# A nanobody against a BRO family domain

Our target was the N-terminal domain of a bacterial BRO family protein. The site spanned a helical surface and the strands beside it.

The target sequence: MAKKEVITYSQQTFENIKHTDENGTEFWYARELQKALEYTEYGKFLPVIKKAIEACRKTGFDEGNHFAHVSEMVNIGSGAERKMDSYKLSRYACYLIVMNGDPRKEVIALGQTYFAVKTRQNEI

The starting nanobody: QVQLVETGGGLVQPGGSLRLSCTASGFTFDIYAMNWVRQAPGKGLEWLSGITGIGGRAYYADSVKGRFTISRDNAKNTLYLQMNSLQPDDTAVYFCAKDRLDGGGPDYSPMYFDYWGQGTQVTVSS

Co-folded model of the target and the binder:
Amino acid sequence: MAKKEVITYSQQTFENIKHTDENGTEFWYARELQKALEYTEYGKFLPVIKKAIEACRKTGFDEGNHFAHVSEMVNIGSGAERKMDSYKLSRYACYLIVMNGDPRKEVIALGQTYFAVKTRQNEI
Amino acid sequence: QVQLVETGGGLVQPGGSLRLSCTASGFTFDIYAMNWVRQAPGKGLEWLSGITGIGGRAYYADSVKGRFTISRDNAKNTLYLQMNSLQPDDTAVYFCAKDRLDGGGPDYSPMYFDYWGQGTQVTVSS
Repeated sequence: MAKKEVITYSQQTFENIKHTDENGTEFWYARELQKALEYTEYGKFLPVIKKAIEACRKTGFDEGNHFAHVSEMVNIGSGAERKMDSYKLSRYACYLIVMNGDPRKEVIALGQTYFAVKTRQNEI
Repeated sequence: QVQLVETGGGLVQPGGSLRLSCTASGFTFDIYAMNWVRQAPGKGLEWLSGITGIGGRAYYADSVKGRFTISRDNAKNTLYLQMNSLQPDDTAVYFCAKDRLDGGGPDYSPMYFDYWGQGTQVTVSS
């Protein structure tokens, strides 16, 4: 598979987990982003989110508009589900998350490109 | 080994206050939700309150909302329960419990907790 096809496939992964609210605003669920970025445990992903929240605060932005606390249903085995804490994440929040991710992971670099794509569209 | 040790129980008059503490060891305290559960004489387990590790989001059973406050100090690996306006039907053994899943959330049941302290007795009586 060519490098261009691998990049396109990975960007389709992030696009496939994109959601749109009633107003047409895009967002991502933290637990779905966790899996796309290849974090096996949510508790190991949370420190990355915390760093992104701190970065958001330091720029003077209201992190509540970018990192909204929500609950998600999580499969705990045998068809059972449990309501667990998560986030609805803006594109900017996702960008900050991937900027604070493990740079050795290929999917982190692909995420950086994907979440920055709107900025490039605005340059045209 | 995982250990949870509750302290701060005792005898208190109706309307009084107590602060319970739970010291934790043997696991990464700050990523797990921690909980308070009580068992009154002759009754089953009643979940009272839980708090997530990162972000410190607190949840309460309706029976204690407004009277009890859960908190944690991740630097000291300690969980707290401030209990105000205590009444005789708050008499119970109070347990500290660890959620077996990291991250936490609003859906709490004693069946989700893998490690428990030995409990501390709270008695509310004249």

Numbering is sequential along each chain, with no antibody scheme. Every structure and every verdict on binding here was computed rather than measured.

At the start, the binder's CDR3 lay along target strand residues R82 to D85 and reached G43, while CDR2 touched target P47, H69 and D85. Each variant was made from the best design so far and compared with it.

## CDR3 between strand and helix

Where P106→I was made, the binder's predicted affinity slipped. The proline had rested against target K83 and M84. With isoleucine, the binder could not be placed reliably, so there were no new contacts to explain the loss. The starting design stayed.

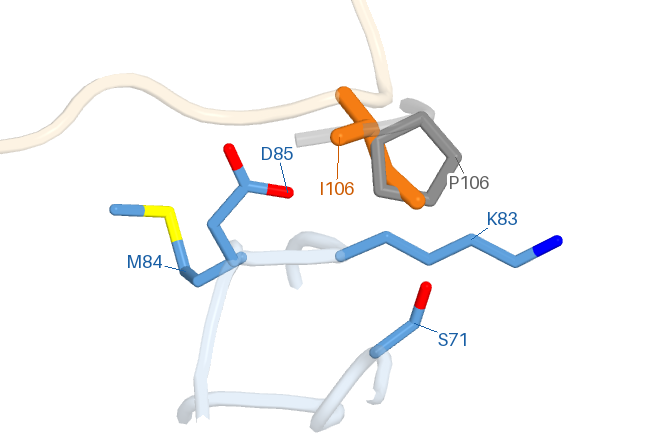
P106→I beside target S71, K83, M84 and D85, with the old side chain gray, the new one orange and target residues blue. The close-ups each come from a single predicted structure, whose polar contacts are dashed; only those that persist from model to model count as bonds in the text.

As a result of L101→N/P106→I/Y108→F, predicted affinity increased greatly, and all three mutations were carried forward. N101 kept leucine's contact with target M84 and added a hydrogen bond to R82. I106 lay against target S71 and K83 to D85, pairing backbones with K83. F108 made no stable contact, where tyrosine had only grazed target R82.

Elsewhere, binder D107 traded hydrogen bonds for a salt bridge to target R82, and binder Y112 reached target I76. Target D85 gained a contact with binder T52 and lost its hydrogen bond to binder Y59. Since I106 alone had fared worse, its context seemed to matter, but no single mutation could claim the gain.

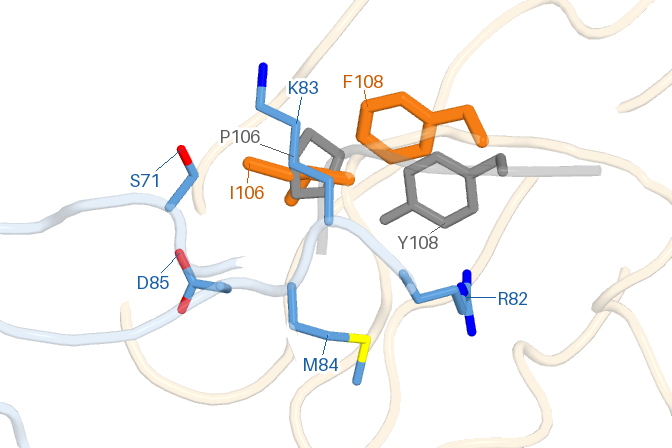
P106→I/Y108→F beside target S71 and R82 to D85.

Per the model, D102→P probably enhanced recognition of the target, and it was kept. Aspartate had touched target Y42 and G43 and hydrogen-bonded to the G43 backbone, whereas proline simply sat against G43. Its ring may have helped by holding the loop in a suitable shape.

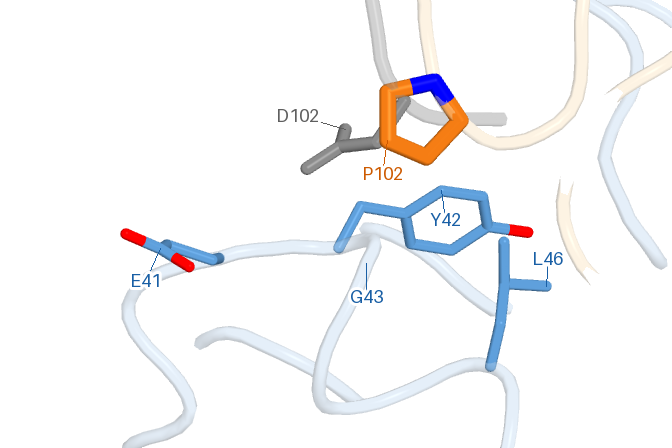
D102→P near target E41, Y42, G43 and L46.

## Glycines facing the strands

Introduced into CDR2, G55→T left predicted affinity about the same, and it was not adopted. Threonine, like glycine, only brushed target H69 and Y87. A hydrogen bond from the backbone of binder I54 to target Y87 disappeared at little apparent cost.

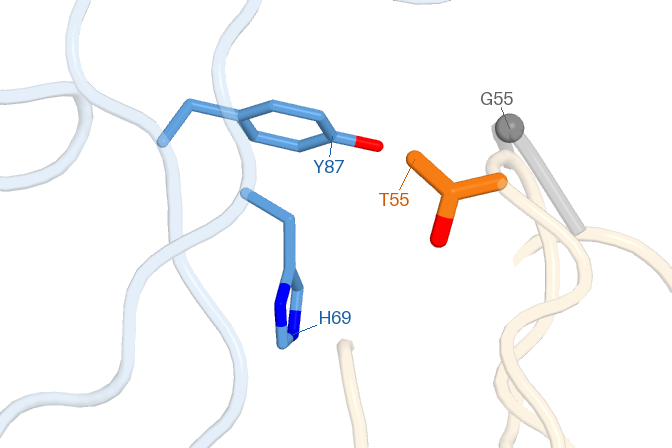
G55→T beside target H69 and Y87.

Where G105→N was made in CDR3, modelled affinity fell, so glycine stayed. Both residues merely skimmed target R82 to D85. Binder R57 and D107 gained polar contacts, but binder G104 lost its backbone pairing with target D85, and binder T52 and I54 lost contacts too. Perhaps the loop needed glycine's flexibility to lie along the strand.

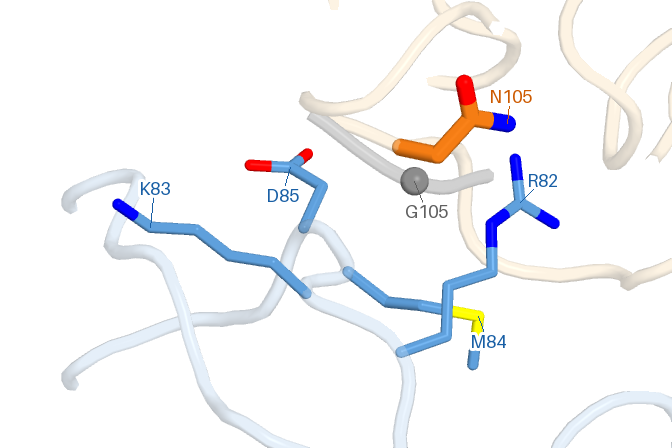
G105→N alongside target R82 to D85.

## CDR1 at the helix

As a result of I31→Y, computed affinity decreased. Isoleucine had fitted against target G43, L46 and P47, and tyrosine kept only L46 and P47. A flat ring probably matched this patch less well than a compact, branched side chain.

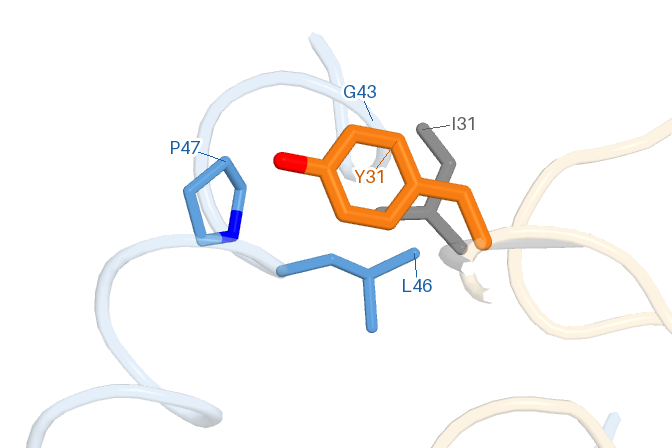
I31→Y against target G43, L46 and P47.

Per the model, I31→W severely impaired recognition. Tryptophan hydrogen-bonded to the backbone of target G43 and touched K44, but left L46 and P47. Binder P102 also gained a backbone hydrogen bond to target R31. These bonds apparently could not replace the nonpolar fit, and isoleucine remained.

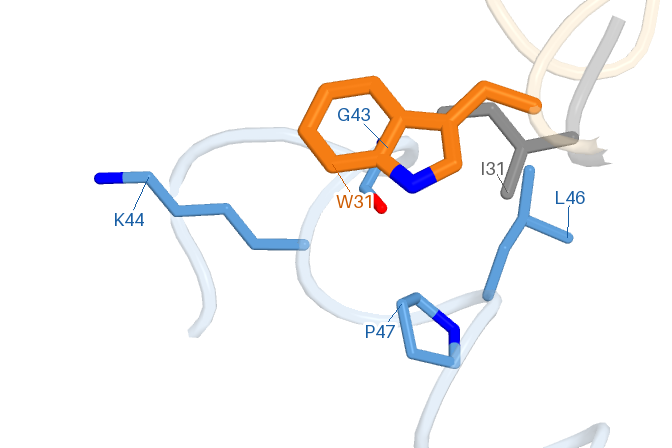
I31→W near target G43, K44, L46 and P47.

## CDR3 around target R82 and Y42

Introduced into the binder, Y112→G gave a predicted affinity that was badly compromised. Tyrosine had lain against target I76 and R82, and without its side chain no dependable binding arrangement emerged. The ring, which was retained, probably served as an anchor.

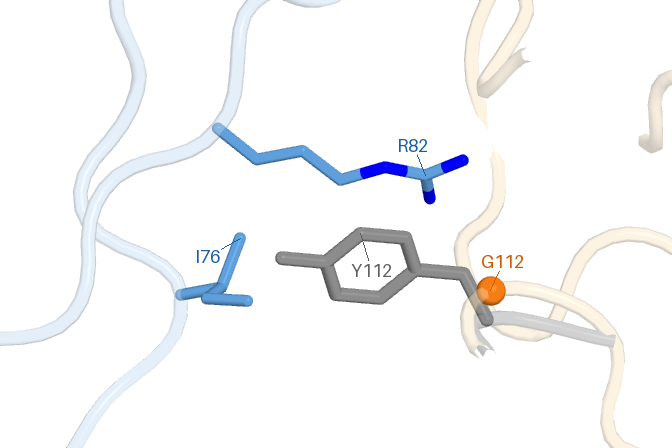
Y112→G laid onto the earlier design's pose, beside target I76 and R82.

Where G103→L was made, expected affinity dropped, and the mutation was discarded. Glycine had scarcely met target Y42, L46 and D85, while leucine pressed against them and reached S86 and Y87 as well. The added contacts did not explain the loss, though crowding was a possibility.

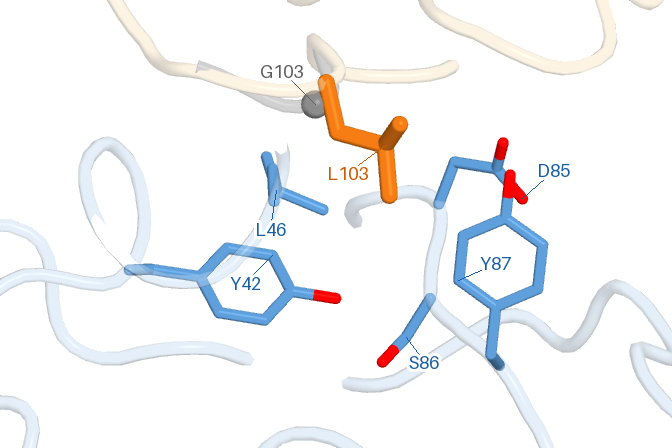
G103→L among target Y42, L46, D85, S86 and Y87.

As a result of Y112→E, predicted affinity decreased, so tyrosine stayed. Glutamate still touched target R82 but lost I76. A negative charge beside arginine might look attractive, yet it seemed a poor substitute for a ring that also covered a nonpolar neighbor.

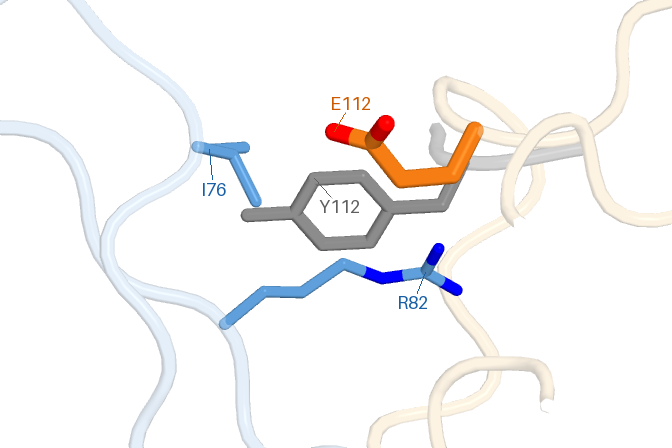
Y112→E beside target I76 and R82.

Per the model, P102→I weakened recognition sharply, and proline was retained. Isoleucine kept the contact with target G43 and added Y42. Being nonpolar was apparently not enough here, which fitted the idea that proline contributed through loop shape.

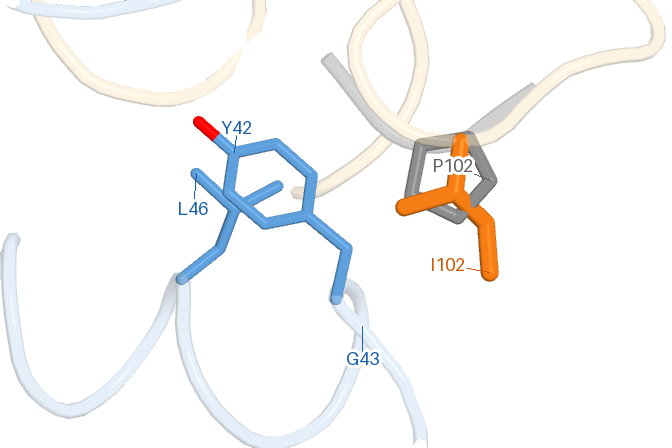
P102→I near target Y42, G43 and L46.

## CDR2 near target H69, and CDR3 along the strand

Introduced into CDR2, G55→R improved predicted affinity, and this became the best design so far. Glycine had hardly reached target H69 and Y87. Arginine lay against both and against I53, formed a salt bridge with target E63, and hydrogen-bonded to the backbone of target F67. As with threonine, binder I54 lost its backbone bond to target Y87, but arginine's length and charge probably brought in partners that threonine could not reach.

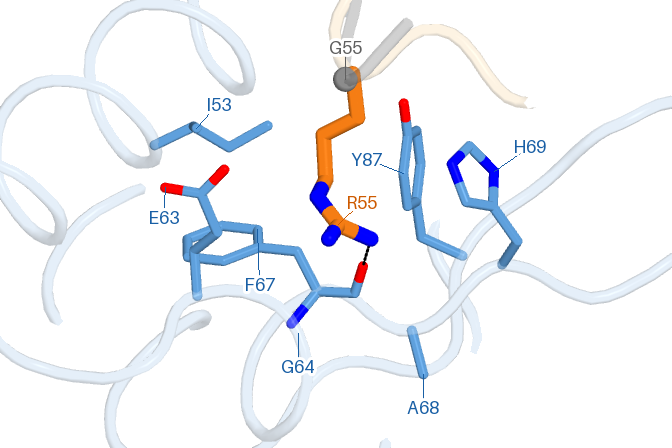
G55→R among target I53, E63, F67, H69 and Y87.

Where G56→E/D99→I/N101→E was made, predicted affinity plunged, and the variant was dropped. Binder D99 had formed a salt bridge with target R82, binder N101 had hydrogen-bonded to the same arginine, and binder G56 had grazed target H69. The variant could not be positioned with confidence. Disrupting the partners of R82 was a plausible cause, although the three effects could not be separated.

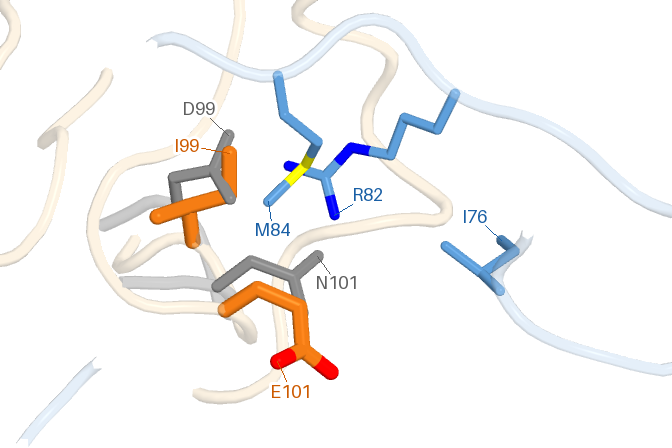
D99→I/N101→E near target I76, R82 and M84.

As a result of R55→P, modelled affinity decreased, so arginine stayed. Proline still touched target I53, H69 and Y87, and binder I54 regained its backbone bond to Y87. However, the salt bridge to target E63 and the bond to F67 were gone, suggesting that arginine's charged tip mattered beyond packing alone.

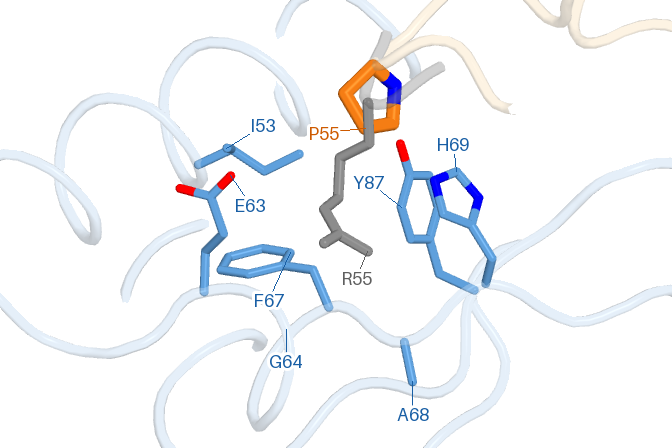
R55→P among target I53, E63, F67, H69 and Y87.

Per the model, T52→Y/R57→L/Y112→D probably impaired recognition, and it was set aside. Y52 and L57 kept their predecessors' contacts with target D85 and H69, respectively. D112 gained a salt bridge to target R82 but lost I76, and binder D107 stopped packing against R82. That echoed the glutamate result at 112, though the CDR2 mutations may have contributed.

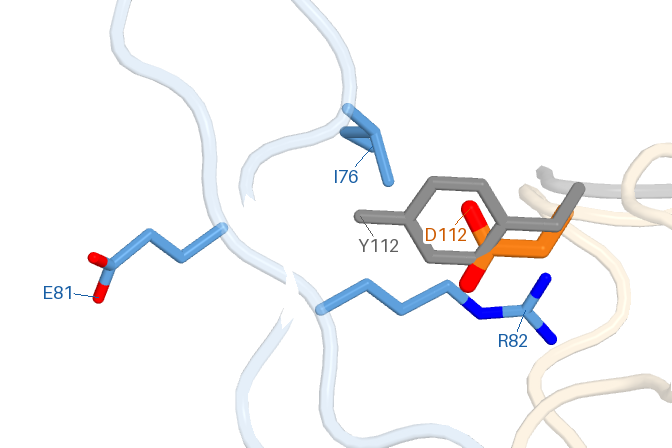
Y112→D beside target I76, E81 and R82.

Introduced together, R55→N/N101→Q/I106→Y gave a much lower predicted affinity, and none was kept. N55 hydrogen-bonded to target H69 but lost arginine's other partners. Q101 still touched target M84 but no longer bonded to R82. Y106 preserved isoleucine's contacts and added a hydrogen bond to target D85. Meanwhile, binder T52 lost target D85, and binder Y112 lost target I76. The scattered losses probably outweighed the new bonds, with no one mutation isolated as the cause.

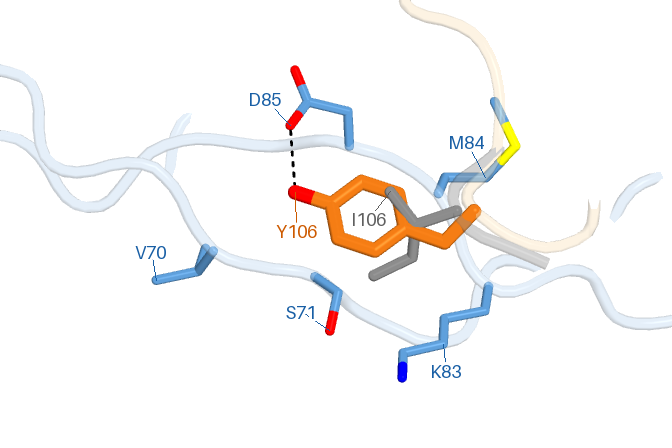
I106→Y near target V70, S71, K83, M84 and D85.

## The whole interface

The best design overall carried G55→R/L101→N/D102→P/P106→I/Y108→F. It was predicted to bind far better than the start, with moderate confidence in its modelled interface.

Its sequence: QVQLVETGGGLVQPGGSLRLSCTASGFTFDIYAMNWVRQAPGKGLEWLSGITGIRGRAYYADSVKGRFTISRDNAKNTLYLQMNSLQPDDTAVYFCAKDRNPGGGIDFSPMYFDYWGQGTQVTVSS

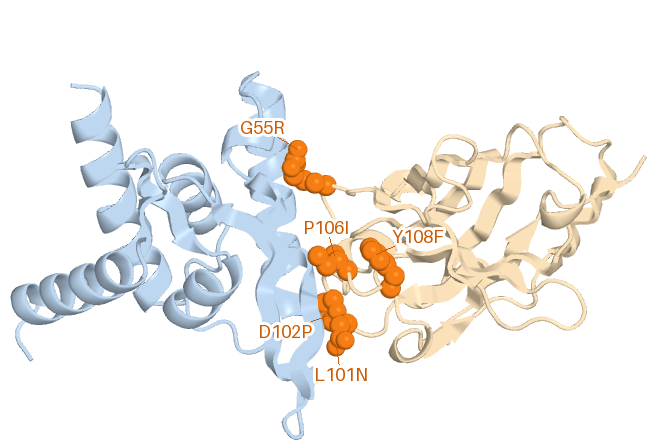
The final complex, with the target pale blue, the binder pale orange and side chains that differ from the start as orange spheres.

So what did this target want? Along the strand, the predictions favored surrounding target R82 with the binder's acidic D99 and D107, a short amide at 101, and a tyrosine at 112 that also covered target I76. Binder G104 and I106 supplied backbone pairing, although I106 was favored only alongside N101 and F108.

At the helix, they favored a branched nonpolar side chain at binder 31 and proline at 102, in a design where binder D30 and I54 also met target K50. At binder 55, they favored a long, positively charged arginine reaching target E63.

They went against large aromatics at binder 31, isoleucine at 102, the larger residues tried in place of glycines 103 and 105, and glycine or an acid at 112. Extra contacts alone were no guarantee of better predicted binding.